# Fitting a nanobody to an archaeal cupin

Lysine and glutamate carry charged tips on partly greasy stems. When they lie among isoleucines, a binder has to cover hydrocarbon without burying an unpartnered charge. This site, on an archaeal cupin type-2 domain-containing protein, posed that problem along a helical stretch, with strands and loops adding both polar and nonpolar groups.

Target sequence: MKLTEIHKDKRGEILSVTGLKKFEEITIFTTKATYARGGCIHKKNSEHLCVVEGKINYVYEVYQHSKILKAGQSITISPNTPHYFIALEDSVVLEWGATAKEKKEKYLKFREIVEKINEKNKS

Starting nanobody: QVQLQESGGGLVQPGGSLRLSCAASGSLDDLLNIGWYRQAPGKQREPVAISDILGRPYYAEPVKGRFTISRDNAQNKVYLQMNSLKPEDTAVYYCWLRNLRTGRESWGQGTQVTVSS

Computed backbone of the complex, before any changes:
Amino acid sequence: MKLTEIHKDKRGEILSVTGLKKFEEITIFTTKATYARGGCIHKKNSEHLCVVEGKINYVYEVYQHSKILKAGQSITISPNTPHYFIALEDSVVLEWGATAKEKKEKYLKFREIVEKINEKNKS
Amino acid sequence: QVQLQESGGGLVQPGGSLRLSCAASGSLDDLLNIGWYRQAPGKQREPVAISDILGRPYYAEPVKGRFTISRDNAQNKVYLQMNSLKPEDTAVYYCWLRNLRTGRESWGQGTQVTVSS
Repeated sequence: MKLTEIHKDKRGEILSVTGLKKFEEITIFTTKATYARGGCIHKKNSEHLCVVEGKINYVYEVYQHSKILKAGQSITISPNTPHYFIALEDSVVLEWGATAKEKKEKYLKFREIVEKINEKNKS
Repeated sequence: QVQLQESGGGLVQPGGSLRLSCAASGSLDDLLNIGWYRQAPGKQREPVAISDILGRPYYAEPVKGRFTISRDNAQNKVYLQMNSLKPEDTAVYYCWLRNLRTGRESWGQGTQVTVSS
């Protein structure tokens, strides 16, 4: 699946999503700046993520490779790839390819990182 | 800006040990992944050991059981204890840091480790 900007002017942007395939679920995340989400691993399906608005630091694989994704950018990750992200700005993100069952497969080491990051925002 | 300075490299015989040290200075954050990469001649730079923001280690397969990463947050230092060294471990070892809050990386200048009889 591919996100493409097809128009931009003083009013804003029009984005096109192409390469749609049969899927059961799209998850929309709204995440305020400095907060993190994820800490998951998917065993069967590739996962696709697209940033609609804002900017995230997307972290993946056990060595915690990092990719900065802004509005209009996307990433696809293979099965068995642990991941999470940190919002660098207030962000809207779409995620798909995994089923609701696969959301229950936590990657505990990354879950604890996400929890630590979010814990610092409560004060 | 973060600055990283490595030390402890050198020449060692196979089966020997070395301890690398990295001192971090500058504008430090508590959301830092920090660790070690290496680059052998003619090869791409590869991860060796990483300590996450909770202090938990991640090791590349070739070094598991032989290398130990440790972290001293009070002194802003990270160490790599390298035991049972092999000629294949010969490389320039780089201290590395990533700020999770910004996504930015910082690299040291590197320290040479040579394992040769």

All structures and binding changes here were computed by a model, and none was measured. Residues are numbered sequentially along each chain, not by an antibody scheme. Every mutation was made in the nanobody, on the current lead, meaning the best design so far.

## 1. D29S/L54A

This mutant ranked far worse than the starting design. D29 in CDR1 had made no steady contact, whereas L54 in CDR2 had rested against target E112, I113 and K116. The model could not place the mutant confidently, leaving the cause unresolved.

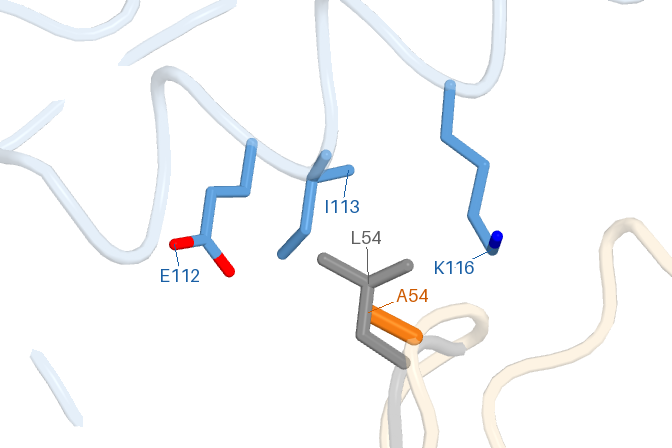
L54A beside target E112, I113 and K116, with the old side chain gray, the new one orange and target residues blue. These views use one predicted model apiece and draw its polar contacts as dashes; the description keeps to bonds found in a majority of the models.

## 2. L31M/I34V/I50M

These mutations were predicted to be helpful and became the current lead. In CDR1, M31 kept leucine's contacts with target I117 and K120 and added K116, while position 34 remained without a steady partner. In CDR2, M50 touched target Q64 as well as Y63.

Methionine's flexible reach may have suited both spots, though no mutation was isolated. Binder A49 and I53 also gained backbone hydrogen bonds to target Y63 and K116, respectively.

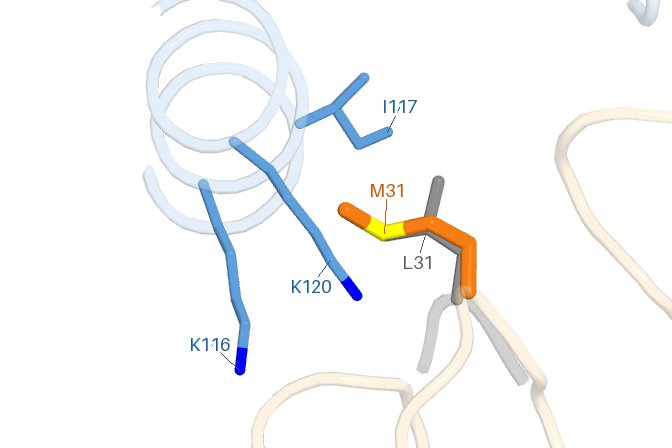
L31M with target K116, I117 and K120.

## 3. M31F/D52H

The pair was predicted to be very harmful. M31 had lain along the target helix, and D52 in CDR2 against target I113. Both replacements brought rigid rings that may have crowded the interface, but no reliable pose emerged to show this.

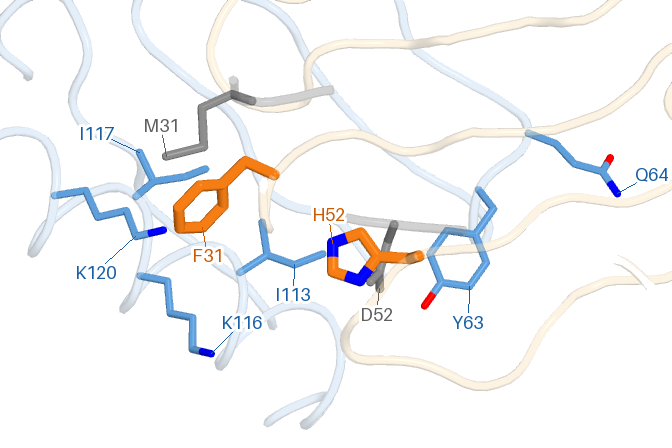
M31F/D52H near target Y63, Q64, I113, K116, I117 and K120.

## 4. D29S

Alone, D29S was predicted to be harmless, and the current lead stayed. D29 had by now formed a backbone hydrogen bond to target K120, while serine made no steady contact. That bond apparently mattered little.

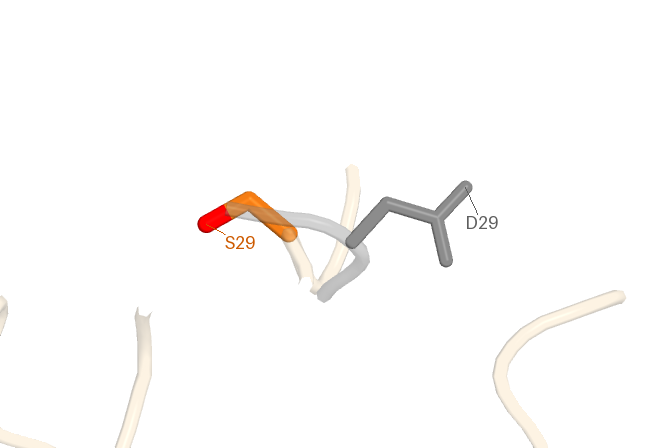
D29S, with no target residue close enough to be drawn.

## 5. I53H

This single mutation ranked far worse. I53 in CDR2 had nestled against target I113, K116 and I117, with a backbone hydrogen bond to K116. Histidine gave no trustworthy pose. A polar ring was probably a poor match for two isoleucines and a lysine stem.

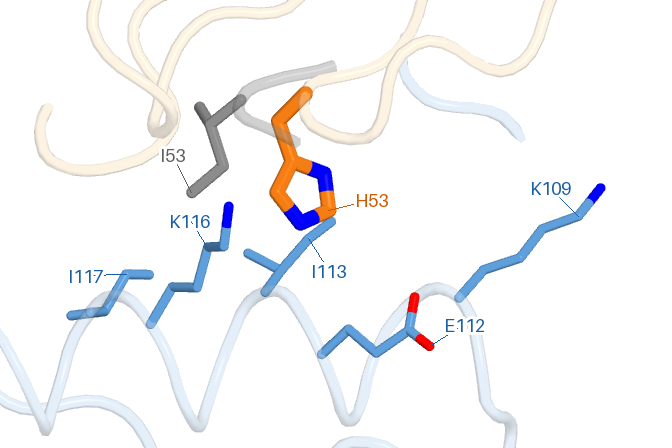
I53H facing target I113, K116 and I117.

## 6. D52Q/L54K/R56Y

Together these CDR2 mutations were predicted to be very harmful. D52 and L54 had both touched target I113, and R56 had formed a salt bridge with target E112 and a hydrogen bond to the K109 backbone. The mutant's placement was uncertain. Adding lysine near target K116 may have been unfavorable, but blame could not be assigned.

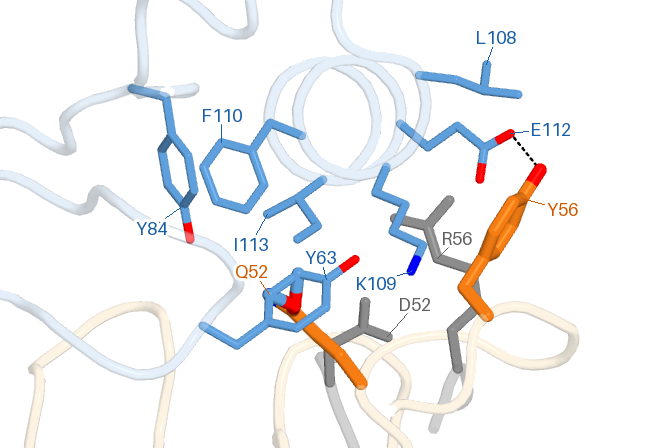
R56Y and D52Q near target K109, F110, E112 and I113.

## 7. I53Y/Y58F/L100K

The triple mutant ranked far worse. It enlarged I53 against the helix, removed the hydroxyl from CDR2's Y58 beside target V62 and Y63, and charged CDR3's L100, which had grazed target I86, L88 and I117 among others. The bulk or the charge could have been responsible, but there was no dependable structure to check.

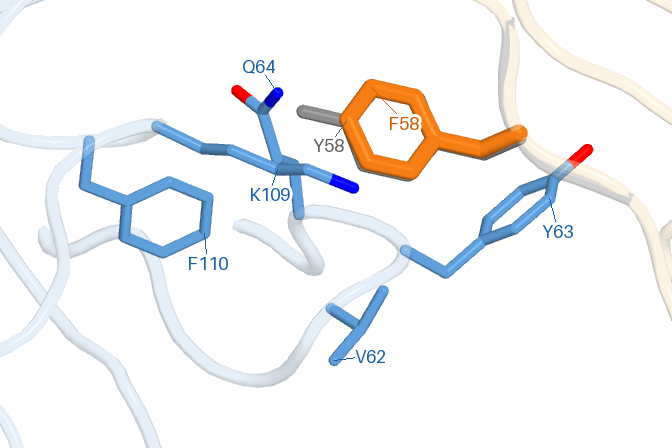
Y58F laid onto the earlier design's pose, near target V62, Y63 and Q64.

## 8. R56H/R101Y

Replacing these arginines was predicted to be helpful, and the mutant became the current lead. H56 only brushed target E112, giving up the salt bridge and the K109 contacts. In CDR3, R101 had hydrogen-bonded to target N121 and the T34 backbone, whereas Y101 lay against T34.

Nearby, binder L32 settled onto target I86, and L100 onto target I117 and K120, which M31 released. The new nonpolar packing may have outweighed the lost polar bonds.

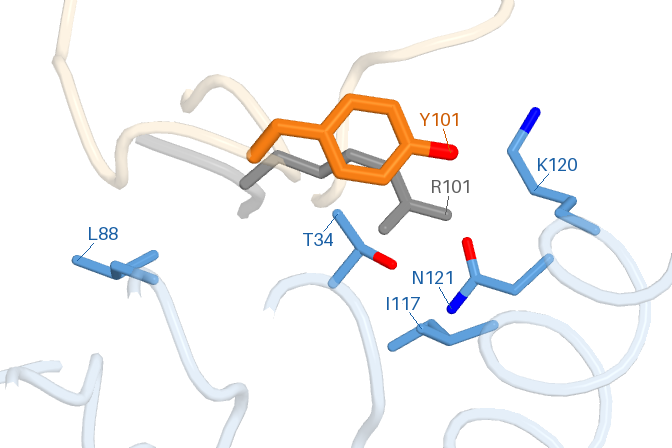
R101Y among target T34, L88, I117, K120 and N121.

## 9. V34I/H56R/Y101R

These reversions ranked worse. R56 recovered its salt bridge with target E112, R101 its hydrogen bond to target N121, and I34 still lacked a steady partner. Meanwhile, L32 and L100 lost their recent packing. This supported the idea that packing mattered more than the arginines' bonds, although V34I could also have contributed.

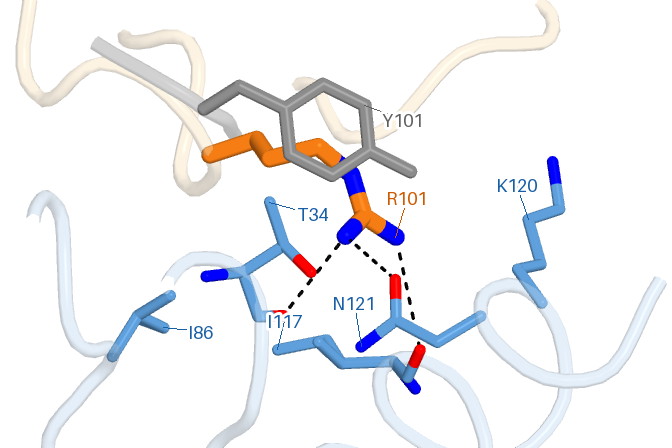
Y101R near target T34, I117, K120 and N121.

## 10. I53K/Y101F

This combination was predicted to be very harmful. I53 had touched target I113 and K116, and Y101 target T34. The model found no convincing arrangement for the mutant. Lysine beside target K116 was a likely liability, given the isolated I53H result, but the missing tyrosine hydroxyl could not be cleared.

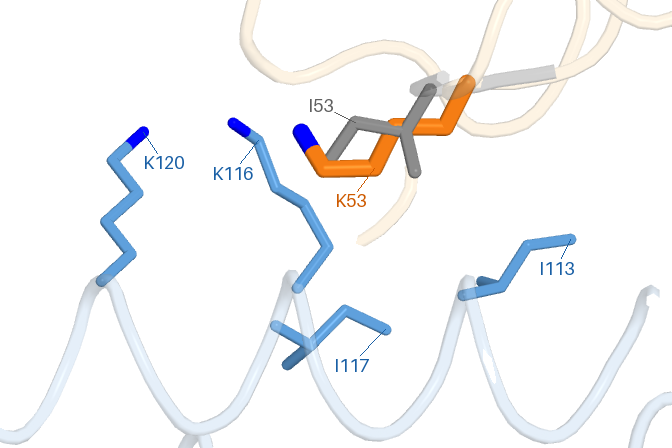
I53K facing target I113, K116, I117 and K120.

## 11. D29Q/G103L

The mutant ranked far worse. D29 had only skimmed target K120, and G103 in CDR3 had sat lightly against target N57, I68 and L88. Leucine may have lacked room or disturbed a loop shape that needed glycine, though the pose was too uncertain to tell and D29Q came with it.

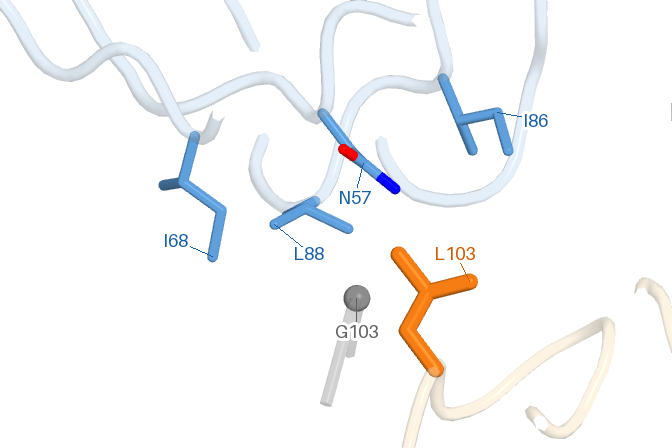
G103L near target N57, I68, I86 and L88.

## 12. D29S

On this lead, D29S ranked about the same and was not kept. A faint contact with target K120 became a backbone hydrogen bond, with no evident benefit.

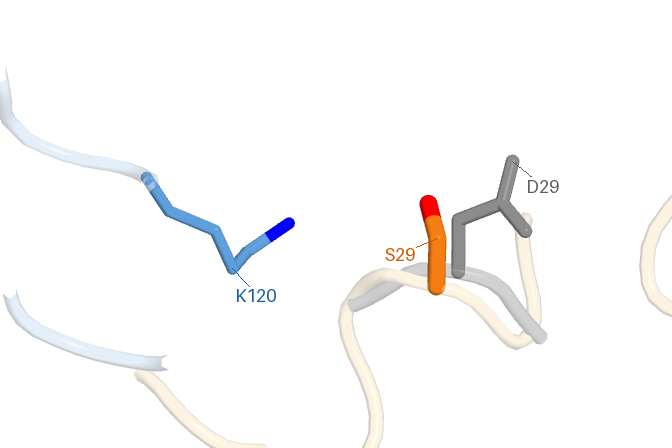
D29S beside target K120.

## 13. M50I/Y58K/Y101L

These mutations were predicted to be very harmful. I50 kept target Y63 but lost Q64. K58 touched target V62 and Y63, where tyrosine had touched V62 and K109, and L101 merely grazed target T34, I86 and L88.

Binder L32 also left target I86, L100 left I117, and R98 lost its hydrogen bond to the target Q64 backbone. The damage seemed spread across the interface.

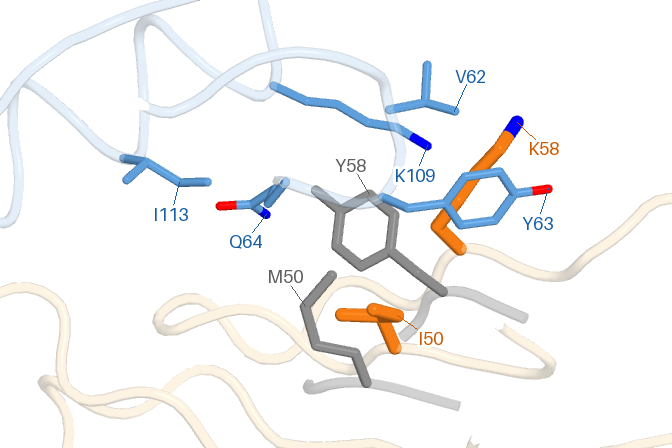
Y58K and M50I near target V62, Y63, Q64 and K109.

## 14. L54A

By itself, L54A ranked better and became the current lead. Alanine retained target E112 and I113 but no longer reached K116. Binder D52 gained a hydrogen bond to target Q64, and H56 gained one to E112 along with packing against K109, while I53 left I113.

The smaller side chain may have let CDR2 reseat. The same mutation had ranked far worse with D29S on the starting design, so its value apparently depended on the surrounding sequence.

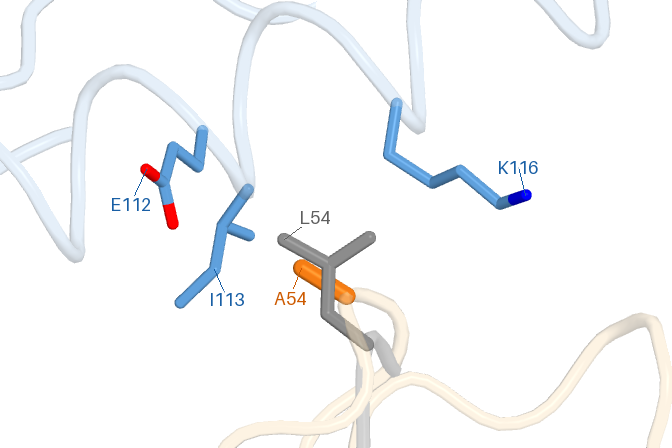
L54A beside target E112, I113 and K116.

## 15. D29S/Y59D/R104E

The set was predicted to be harmless, leaving the current lead in place. S29 preserved a backbone hydrogen bond to target K120, and CDR2's D59 made one to target Y63, which tyrosine had scarcely touched. Position 104 in CDR3 had no steady contact with either charge. Backbone bonds need no particular side chain, which may explain the tolerance.

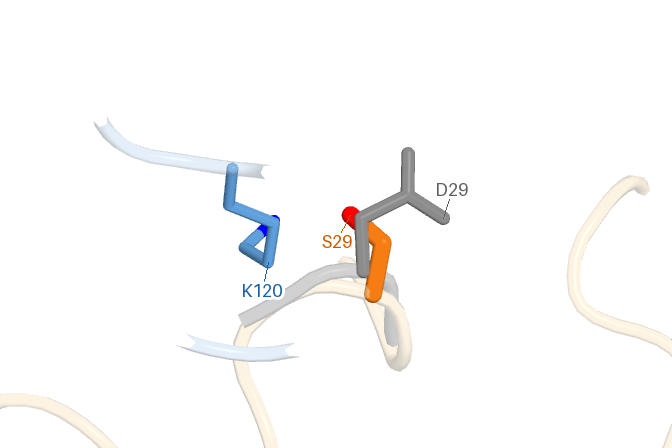
D29S next to target K120.

## 16. D29S

D29S alone again ranked level with the current lead and was not adopted. Both residues made the backbone hydrogen bond to target K120, suggesting that the carboxylate was dispensable.

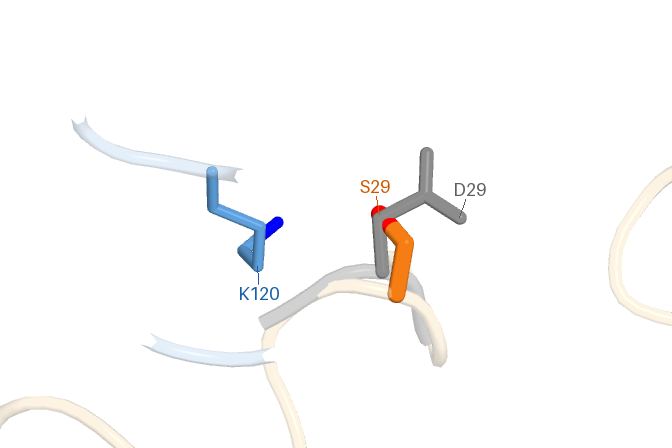
D29S with target K120.

## What this target wants from a binder

The best design was mutant 14, carrying L31M/I34V/I50M/L54A/R56H/R101Y. It ranked far better than the start, with a confidently predicted interface.

Final nanobody: QVQLQESGGGLVQPGGSLRLSCAASGSLDDMLNVGWYRQAPGKQREPVAMSDIAGHPYYAEPVKGRFTISRDNAQNKVYLQMNSLKPEDTAVYYCWLRNLYTGRESWGQGTQVTVSS

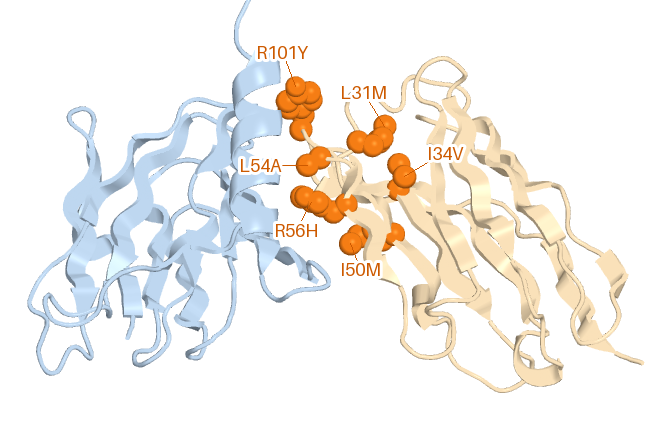
The final complex, with the target pale blue, the binder pale orange and side chains that differ from the start as orange spheres.

The predictions favored nonpolar cover for the target's helix and neighboring strands. Binder I53 lay on K116, I117 and K120, L100 on I86, I117 and K120, and L32 on Y84 and I86. A small residue at 54 suited the matured CDR2. Histidine at 56 and tyrosine at 101, against target E112 and T34 respectively, were preferred as a pair to arginines.

Polar partners surrounded this packing. Binder D30 formed a salt bridge with target K120, while N33, D52, Y58 and R98 hydrogen-bonded to target Q64, with M50 packed against it. Position 29 accepted aspartate or serine.

The clearest thing the predictions disfavored was replacing I53: histidine ranked far worse alone, as did tyrosine and lysine in combinations. Larger residues at 52 or 103 and lysine at 54, 58 or 100 also appeared only in much poorer mutants, though none was tested alone.